Minibinder replacements against a peptidase M24 domain-containing protein

The target was a peptidase M24 domain-containing protein from Pseudomonadota.

Target sequence: MLNLHDRDALEAVGAHYNASNMMRVRNMTRDAVMEIAGLIKPGMIEEQALELAKHVLAEREMLRGWHGVFVRFASNTIKTFGAPSDVGVVLGEDDIFFIDIGPTWQGFEGDGGQTFVTGTDIGKARCAQDSQAIFHEVRRHWLTTGATGKALYLFAAQASERRGWELNMDLDGHRLSDFPHTAIYKGAMADIEFTPSSQLWVLEIHIRHPDHTYGAFFEDMLLEDEYFAESSERTRLL

Starting binder sequence: MAISEFYSHHKLRELLSAAMEYLYENGIEDEDIDFDEVFDALNEKFPELGLEEVKDELIDFLKEQLGVR

Here is the predicted structure of the unmutated complex.
Amino acid sequence: MLNLHDRDALEAVGAHYNASNMMRVRNMTRDAVMEIAGLIKPGMIEEQALELAKHVLAEREMLRGWHGVFVRFASNTIKTFGAPSDVGVVLGEDDIFFIDIGPTWQGFEGDGGQTFVTGTDIGKARCAQDSQAIFHEVRRHWLTTGATGKALYLFAAQASERRGWELNMDLDGHRLSDFPHTAIYKGAMADIEFTPSSQLWVLEIHIRHPDHTYGAFFEDMLLEDEYFAESSERTRLL
Amino acid sequence: MAISEFYSHHKLRELLSAAMEYLYENGIEDEDIDFDEVFDALNEKFPELGLEEVKDELIDFLKEQLGVR
Repeated sequence: MLNLHDRDALEAVGAHYNASNMMRVRNMTRDAVMEIAGLIKPGMIEEQALELAKHVLAEREMLRGWHGVFVRFASNTIKTFGAPSDVGVVLGEDDIFFIDIGPTWQGFEGDGGQTFVTGTDIGKARCAQDSQAIFHEVRRHWLTTGATGKALYLFAAQASERRGWELNMDLDGHRLSDFPHTAIYKGAMADIEFTPSSQLWVLEIHIRHPDHTYGAFFEDMLLEDEYFAESSERTRLL
Repeated sequence: MAISEFYSHHKLRELLSAAMEYLYENGIEDEDIDFDEVFDALNEKFPELGLEEVKDELIDFLKEQLGVR
């Protein structure tokens, strides 16, 4: 039985855990997301983009992960973990998609996701940008207040609402560790009653248009500011 | 009906993690996965979840997550 106040138990790592390698695989995961995104073009069917993503990951020795490879187009961007995409969705010239990958590299888990747009639709562009902005609002709330995981996801819901989006509360942060997923705690960051430690958790933000016509996803390791300056600049070069 | 209709995403991550641990501990390569065998291992480990009633959905989920074929 797990005590949701017990940081030592809930943040335990496996015998082969190595923080430097976890950070290395995190950076490799972010790079792979950006490469995949750069190859996705309007006119593709989602299944074609998924095969392309798998090819990129295979070339990087990151195809075999600890969870699946996801590419979600247009109306599929509202789907939660474990929900199948509708088949045959074609990415439009003025559309939205996200990537979510959970690779492994040399026994270390990565987890990363990001949303992109193909055109200039203001709503879709804002949704994609806001998923990342909300991620960073929550992260800075964590840094400045020491909020518990529970409090962080209450804050995330409020931040999403202020921007006119609906946070998907069926998704939240979780542990990340050495492979095969040695984290003892398999549950939600939103349930823990302590401040999550840096580098041990994934923070994930999945927002939806209130009409559920599209959504946006952003996911990265929960980290201090120094790890994001270079990443933030690269994200803006979409 | 998709497996996400029956279990939270954290429970689904737990089931996936257990499947991966089973494959790893038994040295099962991706091309050799018997999903009925994996199901039986999960059902034995989580008897309280009623997995038999959603066997097809769970196997579909696992194939999607581990689908390398």

All structures and binding effects described here come from computation rather than measurement.

Round 1. Together, the binder replacements His10→Phe and Leu12→Arg, both in helix 1, were predicted to weaken binding. Phe10 still lay against target Asp172, Gly187 and Ala188, but its nonpolar ring could not reproduce the histidine's hydrogen bonds. Arg12 added a salt bridge to target Asp170 and a hydrogen bond to the Phe81 backbone, while binder Ser4 left target Gly82. The gains apparently did not cover the losses.

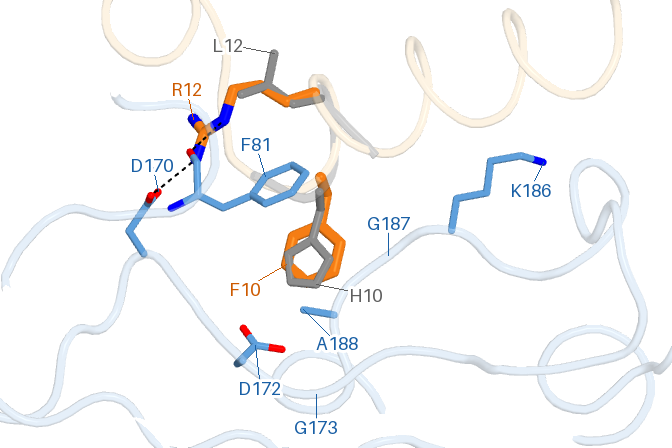
His10→Phe and Leu12→Arg, with old side chains in gray, new ones in orange and target residues, including Phe81, Asp170 and Asp172, in blue. Dashes in these pictures mark polar contacts in a single prediction; the text follows the consensus of the predictions, so the two can differ.

Round 2. Glu14→Tyr in helix 1 with Gln65→Glu in helix 3 was expected to hurt. Tyr14 stayed against target Lys186 but offered it no complementary charge. Glu65 kept the hydrogen bond to the target's Gly68 backbone and the contact with Phe70, yet no longer packed against Gly68 or Phe81. Either change could have been responsible.

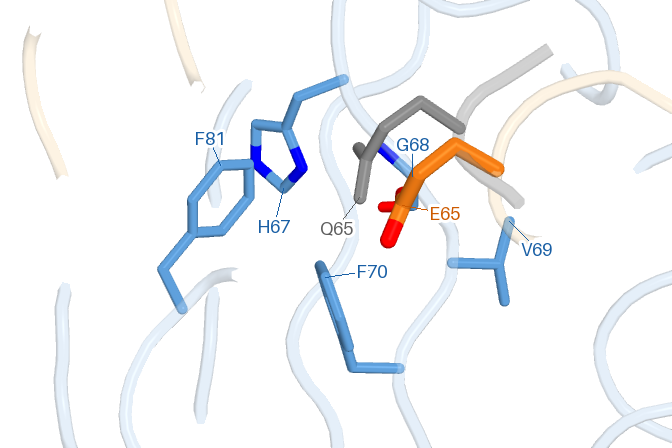
Gln65→Glu beside target Gly68, Phe70 and Phe81.

Round 3. With His9→Asn and Leu12→Asn in helix 1, predicted binding was essentially unchanged. Asn9 preserved the histidine's contacts and added a hydrogen bond to target Thr80, while Asn12 rested on target Phe81 as leucine had. Small polar side chains seemed tolerable here, but the starting design remained the parent sequence.

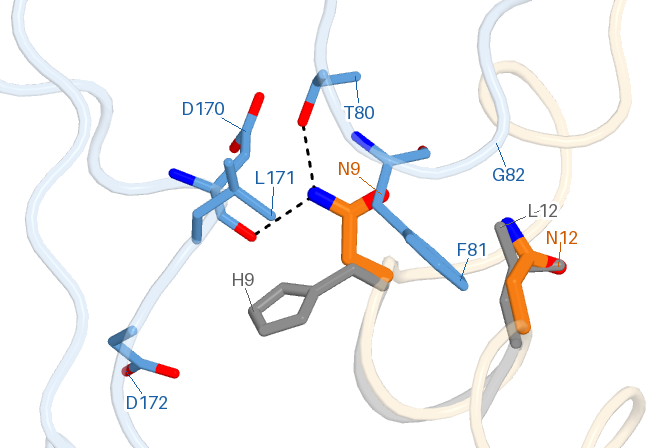
His9→Asn and Leu12→Asn near target Thr80, Phe81 and Asp170.

Round 4. A variant carrying His10→Trp and Tyr24→Trp in helix 1 was predicted to bind worse. Trp10 reached target His174 but gave up the hydrogen bonds to Asp172 and Gly187, and Trp24 extended from target Pro180 onto Phe179. Binder Glu14 and Ser17 lost touch with target Lys186 and His181, respectively, suggesting that the larger rings unsettled the helix.

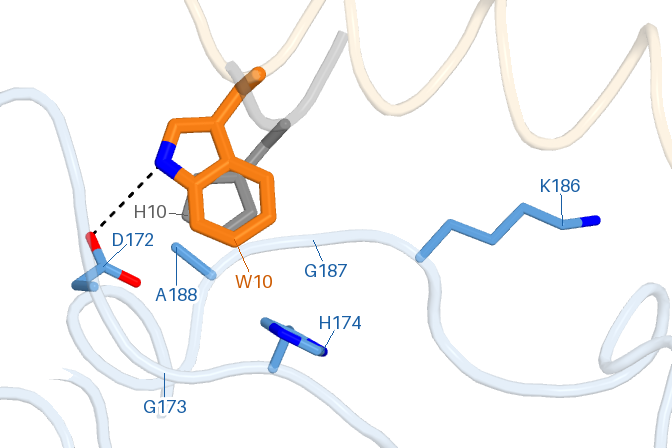
His10→Trp among target Asp172, His174, Gly187 and Ala188.

Round 5. Arg13→Lys in helix 1 and Glu64→Asn in helix 3 left predicted binding about the same and were not kept. Like arginine, Lys13 lay along target Phe81 and His174 and paired with Glu204, so another long, positive side chain appeared able to serve. Binder Glu64 had only grazed target Phe70, and Asn64 found no lasting partner.

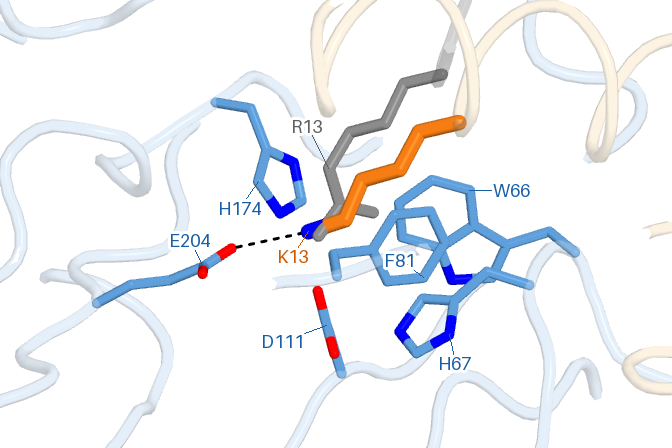
Arg13→Lys with target Phe81, His174 and Glu204.

Round 6. Predicted binding was reduced by Arg13→Ala with Glu14→Arg. The complex could not be modelled reliably, so the new contacts were unknown. Alanine would be too short to replace the arginine's packing and its salt bridge to target Glu204, and Arg14 would put a like charge near target Lys186, but both explanations were conjecture.

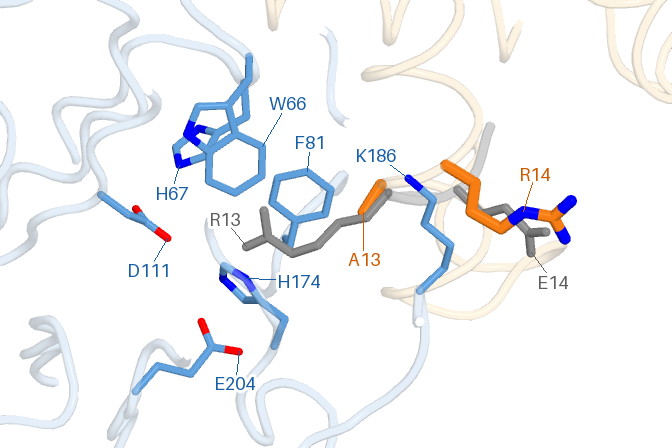
Arg13→Ala and Glu14→Arg with target Phe81, His174, Lys186 and Glu204.

Round 7. Ser4→Asn in the N-terminal loop, combined with His9→Ser, was predicted to strengthen binding. Asn4 extended the loop's contact from target Gly82 to Ala83. Ser9 gave up target Leu171 but stayed on Phe81 and added a hydrogen bond from its own backbone to Asp170. A smaller residue may have let the helix settle against that aspartate, although neither replacement was tested alone. This variant became the parent sequence.

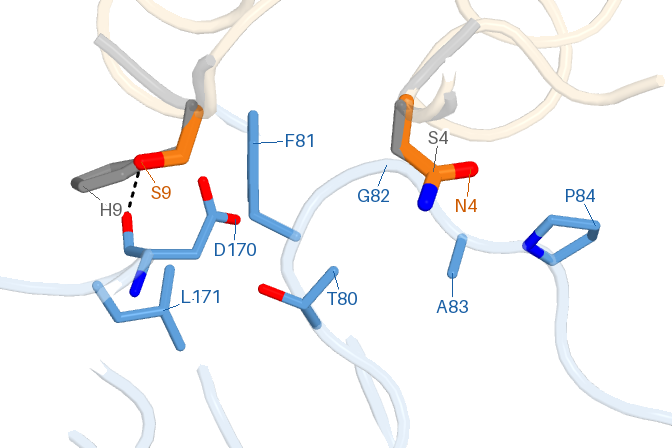
His9→Ser and Ser4→Asn beside target Phe81, Gly82, Ala83 and Asp170.

Round 8. His10→Ser and Glu64→Arg together were expected to help. Ser10 lost the hydrogen bond to target Asp172 and only brushed the Lys186–Ala188 loop. Binder Arg64 lay against target Pro84, which glutamate had scarcely reached, and donated a hydrogen bond to the Gly82 backbone. Binder Ser9 gained hydrogen bonds to target Thr80 and the Asp170 side chain while releasing the Asp170 backbone, and binder Arg13 lost its salt bridge to target Glu204. Longer reach at position 64, less bulk at 10, or both may have mattered. Both replacements were carried forward.

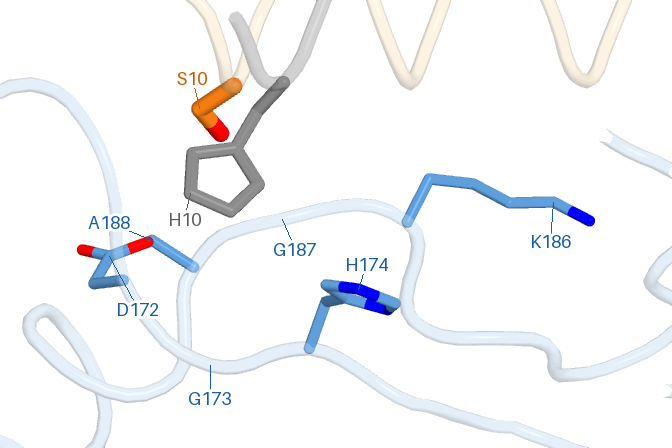
His10→Ser near target Asp172, Lys186, Gly187 and Ala188.

Round 9. With Ile3→Thr and Arg64→Lys, the binder was predicted to bind far worse. Loop position 3 only skimmed target Gly82 in either form. Lys64 kept the positive charge but lost both the hydrogen bond to target Gly82 and the packing against Pro84. This pointed to arginine's longer side chain and flat guanidinium group as the likelier source of the difference.

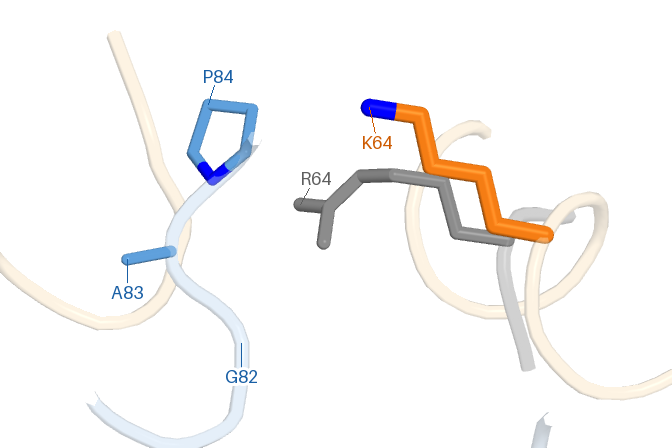
Binder Arg64→Lys beside target Gly82, Ala83 and Pro84.

Round 10. The loop replacements Ile3→Tyr and Ser8→His were predicted to weaken binding. His8 hydrogen-bonded to target Asp170, which serine had hardly touched, whereas Tyr3 made no persistent contact. Meanwhile binder Ala2 came off target Pro84, and binder Asn4 off target Gly82. Disturbing the N-terminal loop may have cost more than the new bond returned.

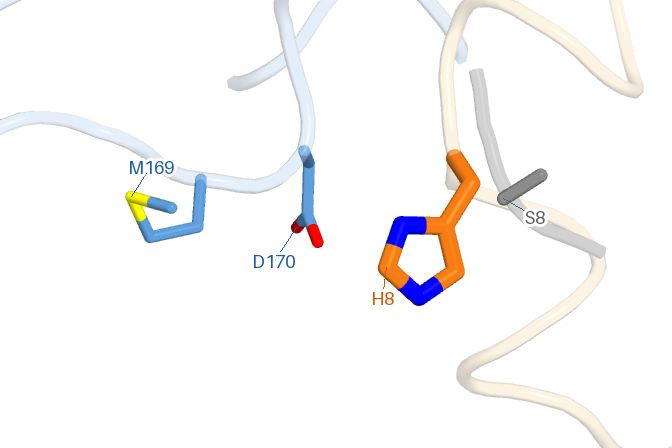
Ser8→His next to target Met169 and Asp170.

Round 11. Tyr24→Glu and Asp30→Tyr made little difference to predicted binding. Glu24 still rested on target Pro180. In the loop after helix 1, Tyr30 traded a salt bridge with target Arg64 for packing against it and a hydrogen bond to the Gly65 backbone. Binder Glu29 took over the salt bridge, which may have compensated. The parent sequence was retained.

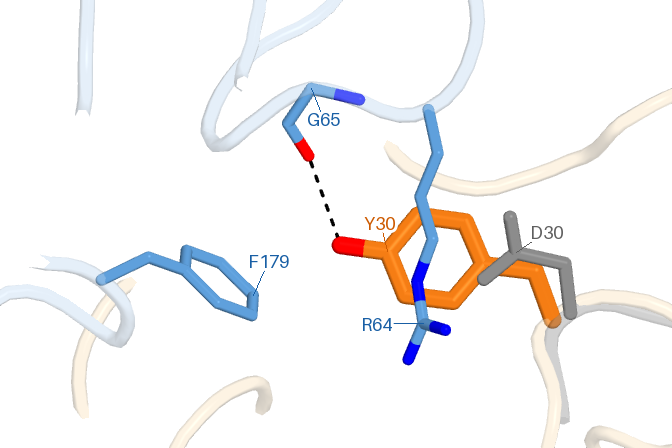
Asp30→Tyr with target Arg64, Gly65 and Phe179.

Round 12. Met20→Asn in helix 1 with Phe61→Val in helix 3 was expected to be roughly neutral. Where methionine had leaned on target Trp66, Asn20 hydrogen-bonded to that residue's backbone and to target Arg64, and touched Phe179. The shorter Val61 lost the ring's contact with target Phe81 and hardly reached Gly82. A gain and a loss may have cancelled, and the pair was not adopted.

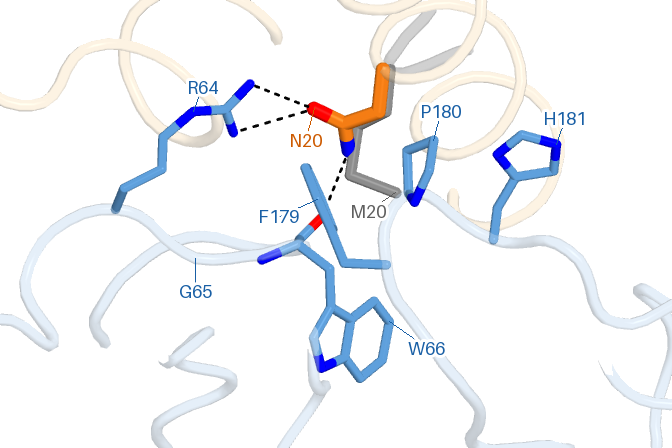
Met20→Asn near target Arg64, Trp66 and Phe179.

Round 13. Pairing Met20→Asn with Val68→Ser improved predicted binding. Asn20 again met the target's Trp66 backbone and Phe179. In the C-terminal loop, where valine had had no stable partner, the Ser68 backbone hydrogen-bonded to target Lys54. Binder Ser10 and Arg13 also gained hydrogen bonds to the target backbone at Ala188 and Asp172, respectively. The contrast with round 12 could have reflected Ser68, the retained Phe61, or both. This became the new parent sequence.

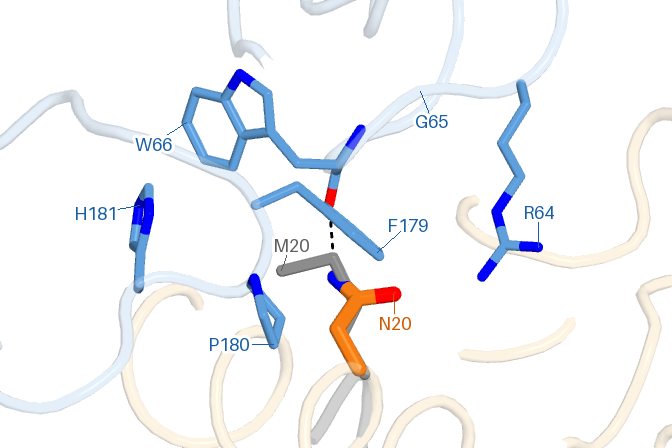
Met20→Asn with target Gly65, Trp66 and Phe179.

Round 14. Ser10→Tyr with Arg64→Asn was expected to hurt. Tyr10 lost the hydrogen bond to target Ala188 and made only glancing contacts, while the short Asn64 no longer engaged target Gly82 or Pro84. Binder Ser9 lost its hydrogen bond to target Thr80, and binder Arg13 regained the salt bridge to target Glu204. The pattern largely reversed round 8, suggesting that this bridge could not offset the losses.

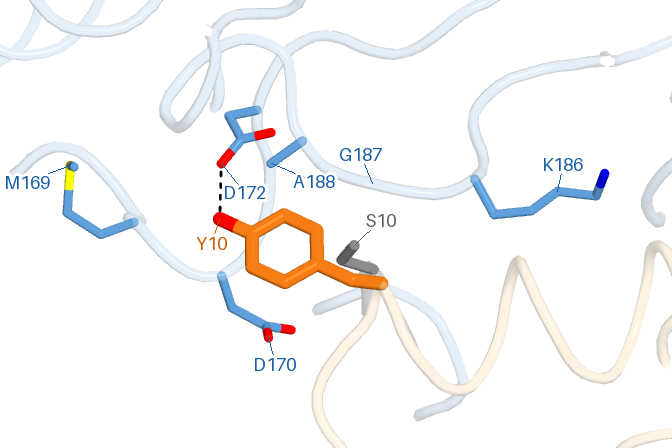
Ser10→Tyr near target Asp172, Lys186 and Ala188.

Round 15. Predicted binding was about the same after Gln65→Asp and Arg69→Gly. Asp65 held on to the target's Gly68 backbone and Phe81 and added Phe70. The terminal Gly69 lost the arginine's contacts with target Leu63 and Arg64, though binder Ser68 moved against Leu63. The terminal side chain was therefore perhaps dispensable, or its loss was compensated. Neither replacement was kept.

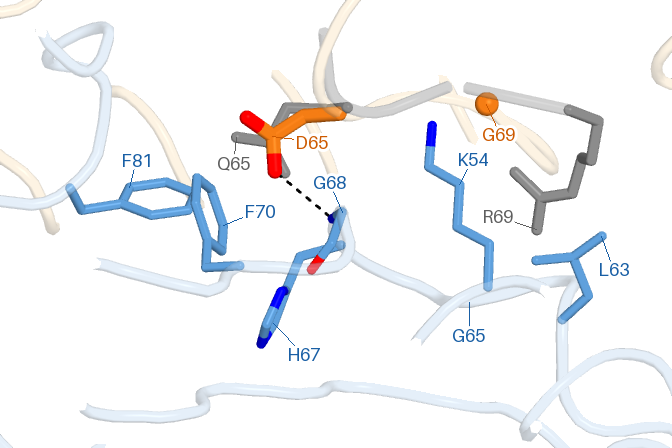
Gln65→Asp and Arg69→Gly with target Lys54, Leu63, Gly68, Phe70 and Phe81.

Round 16. A variant with Asn4→Asp and Phe61→His was predicted to bind much like the parent sequence, which stayed in place. Asp4, similar in shape to asparagine, kept the contacts with target Thr80, Gly82 and Ala83. His61 lost target Gly82 but still presented a ring to Phe81. Roughly preserving side-chain shape seemed sufficient.

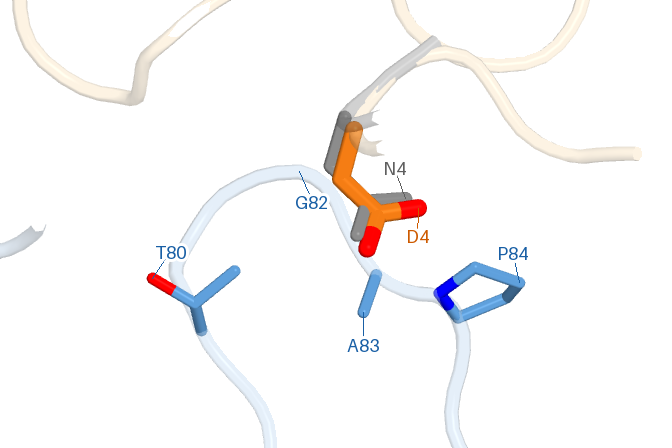
Asn4→Asp beside target Thr80, Gly82 and Ala83.

Round 17. Leu12→Lys and Glu14→Ile reduced predicted binding. Lys12 stayed on target Phe81 and added a hydrogen bond to its backbone, while Ile14 touched target Lys186 without offering an opposite charge. Binder Ala2 left target Pro84, and binder Asn4 left target Thr80 and Gly82. As in round 1, a long, positive residue at position 12 may have displaced the N-terminal loop, though the lost charge at 14 could also have contributed.

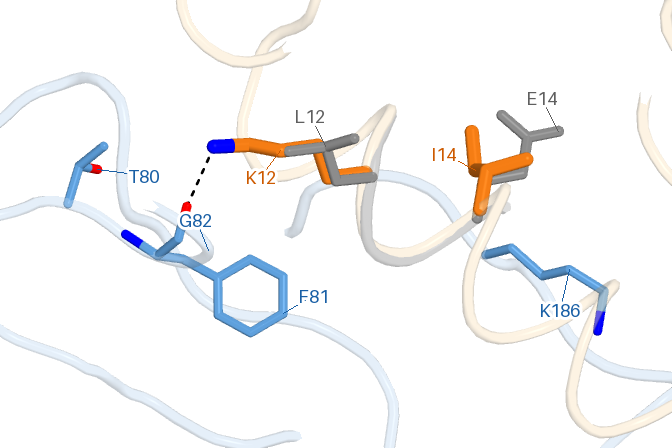
Leu12→Lys and Glu14→Ile with target Phe81 and Lys186.

Round 18. Glu21→Asn in helix 1 with Arg69→Lys left predicted binding largely unchanged. Asn21 exchanged a salt bridge to target Lys186 for packing and a backbone hydrogen bond at Pro180, and binder Ser17 engaged target His181. Lys69 let go of target Leu63 and Arg64. These shifts may have balanced, and the variant was set aside.

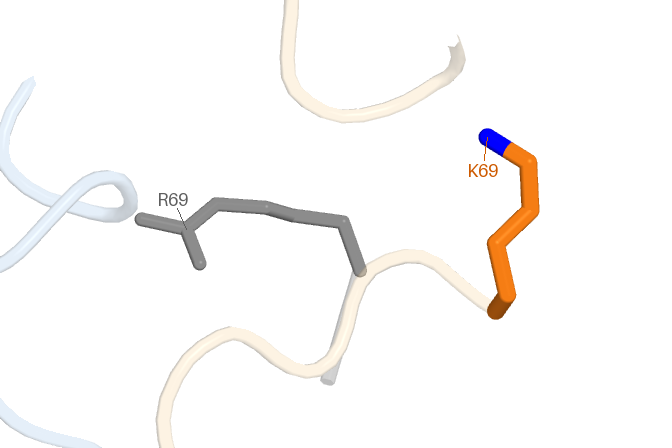
Arg69→Lys, with the old binder laid onto the new pose and no target residue near enough to draw.

The best design overall was the one from round 13, carrying Ser4→Asn, His9→Ser, His10→Ser, Met20→Asn, Glu64→Arg and Val68→Ser. It was predicted to bind far better than the starting design, and its interface was modelled with confidence.

Final binder sequence: MAINEFYSSSKLRELLSAANEYLYENGIEDEDIDFDEVFDALNEKFPELGLEEVKDELIDFLKRQLGSR

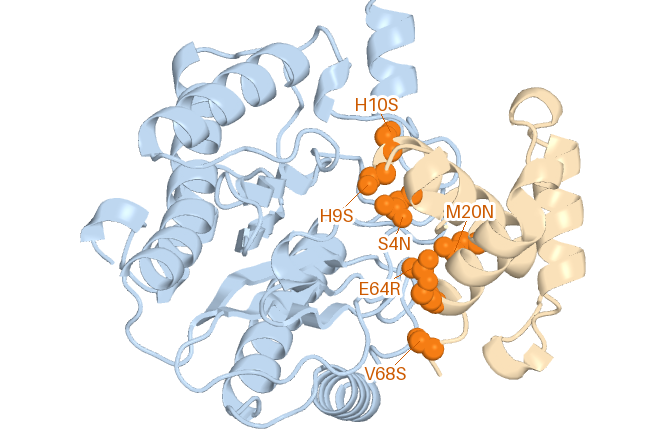
The final complex, with the target in pale blue, the binder in pale orange and side chains that differ from the start as orange spheres.

Because replacements came in pairs, the preferences at single positions are inferences. The predictions favored a binder that surrounded the target's Thr80–Pro84 loop, using binder positions 2, 4, 9, 12, 13, 61, 64 and 65. The strongest signal was for arginine at binder position 64, reaching target Gly82 and Pro84. Small polar side chains were favored elsewhere on the binder: asparagine or aspartate at 4, serine at 9 and 10, and asparagine at 20 together with serine at 68. A long, positive side chain suited position 13, and glutamate suited 14, beside target Lys186. Binder positions 21, 24, 30, 61 and 69 each tolerated some change.

The predictions argued against lysine or asparagine in place of binder Arg64, large aromatic rings at 10, long positive residues at 12, loss of the glutamate at 14, and changes that pulled the N-terminal loop off the target. They favored compact hydrogen-bonding side chains that left the packing around the target's Phe81 loop intact.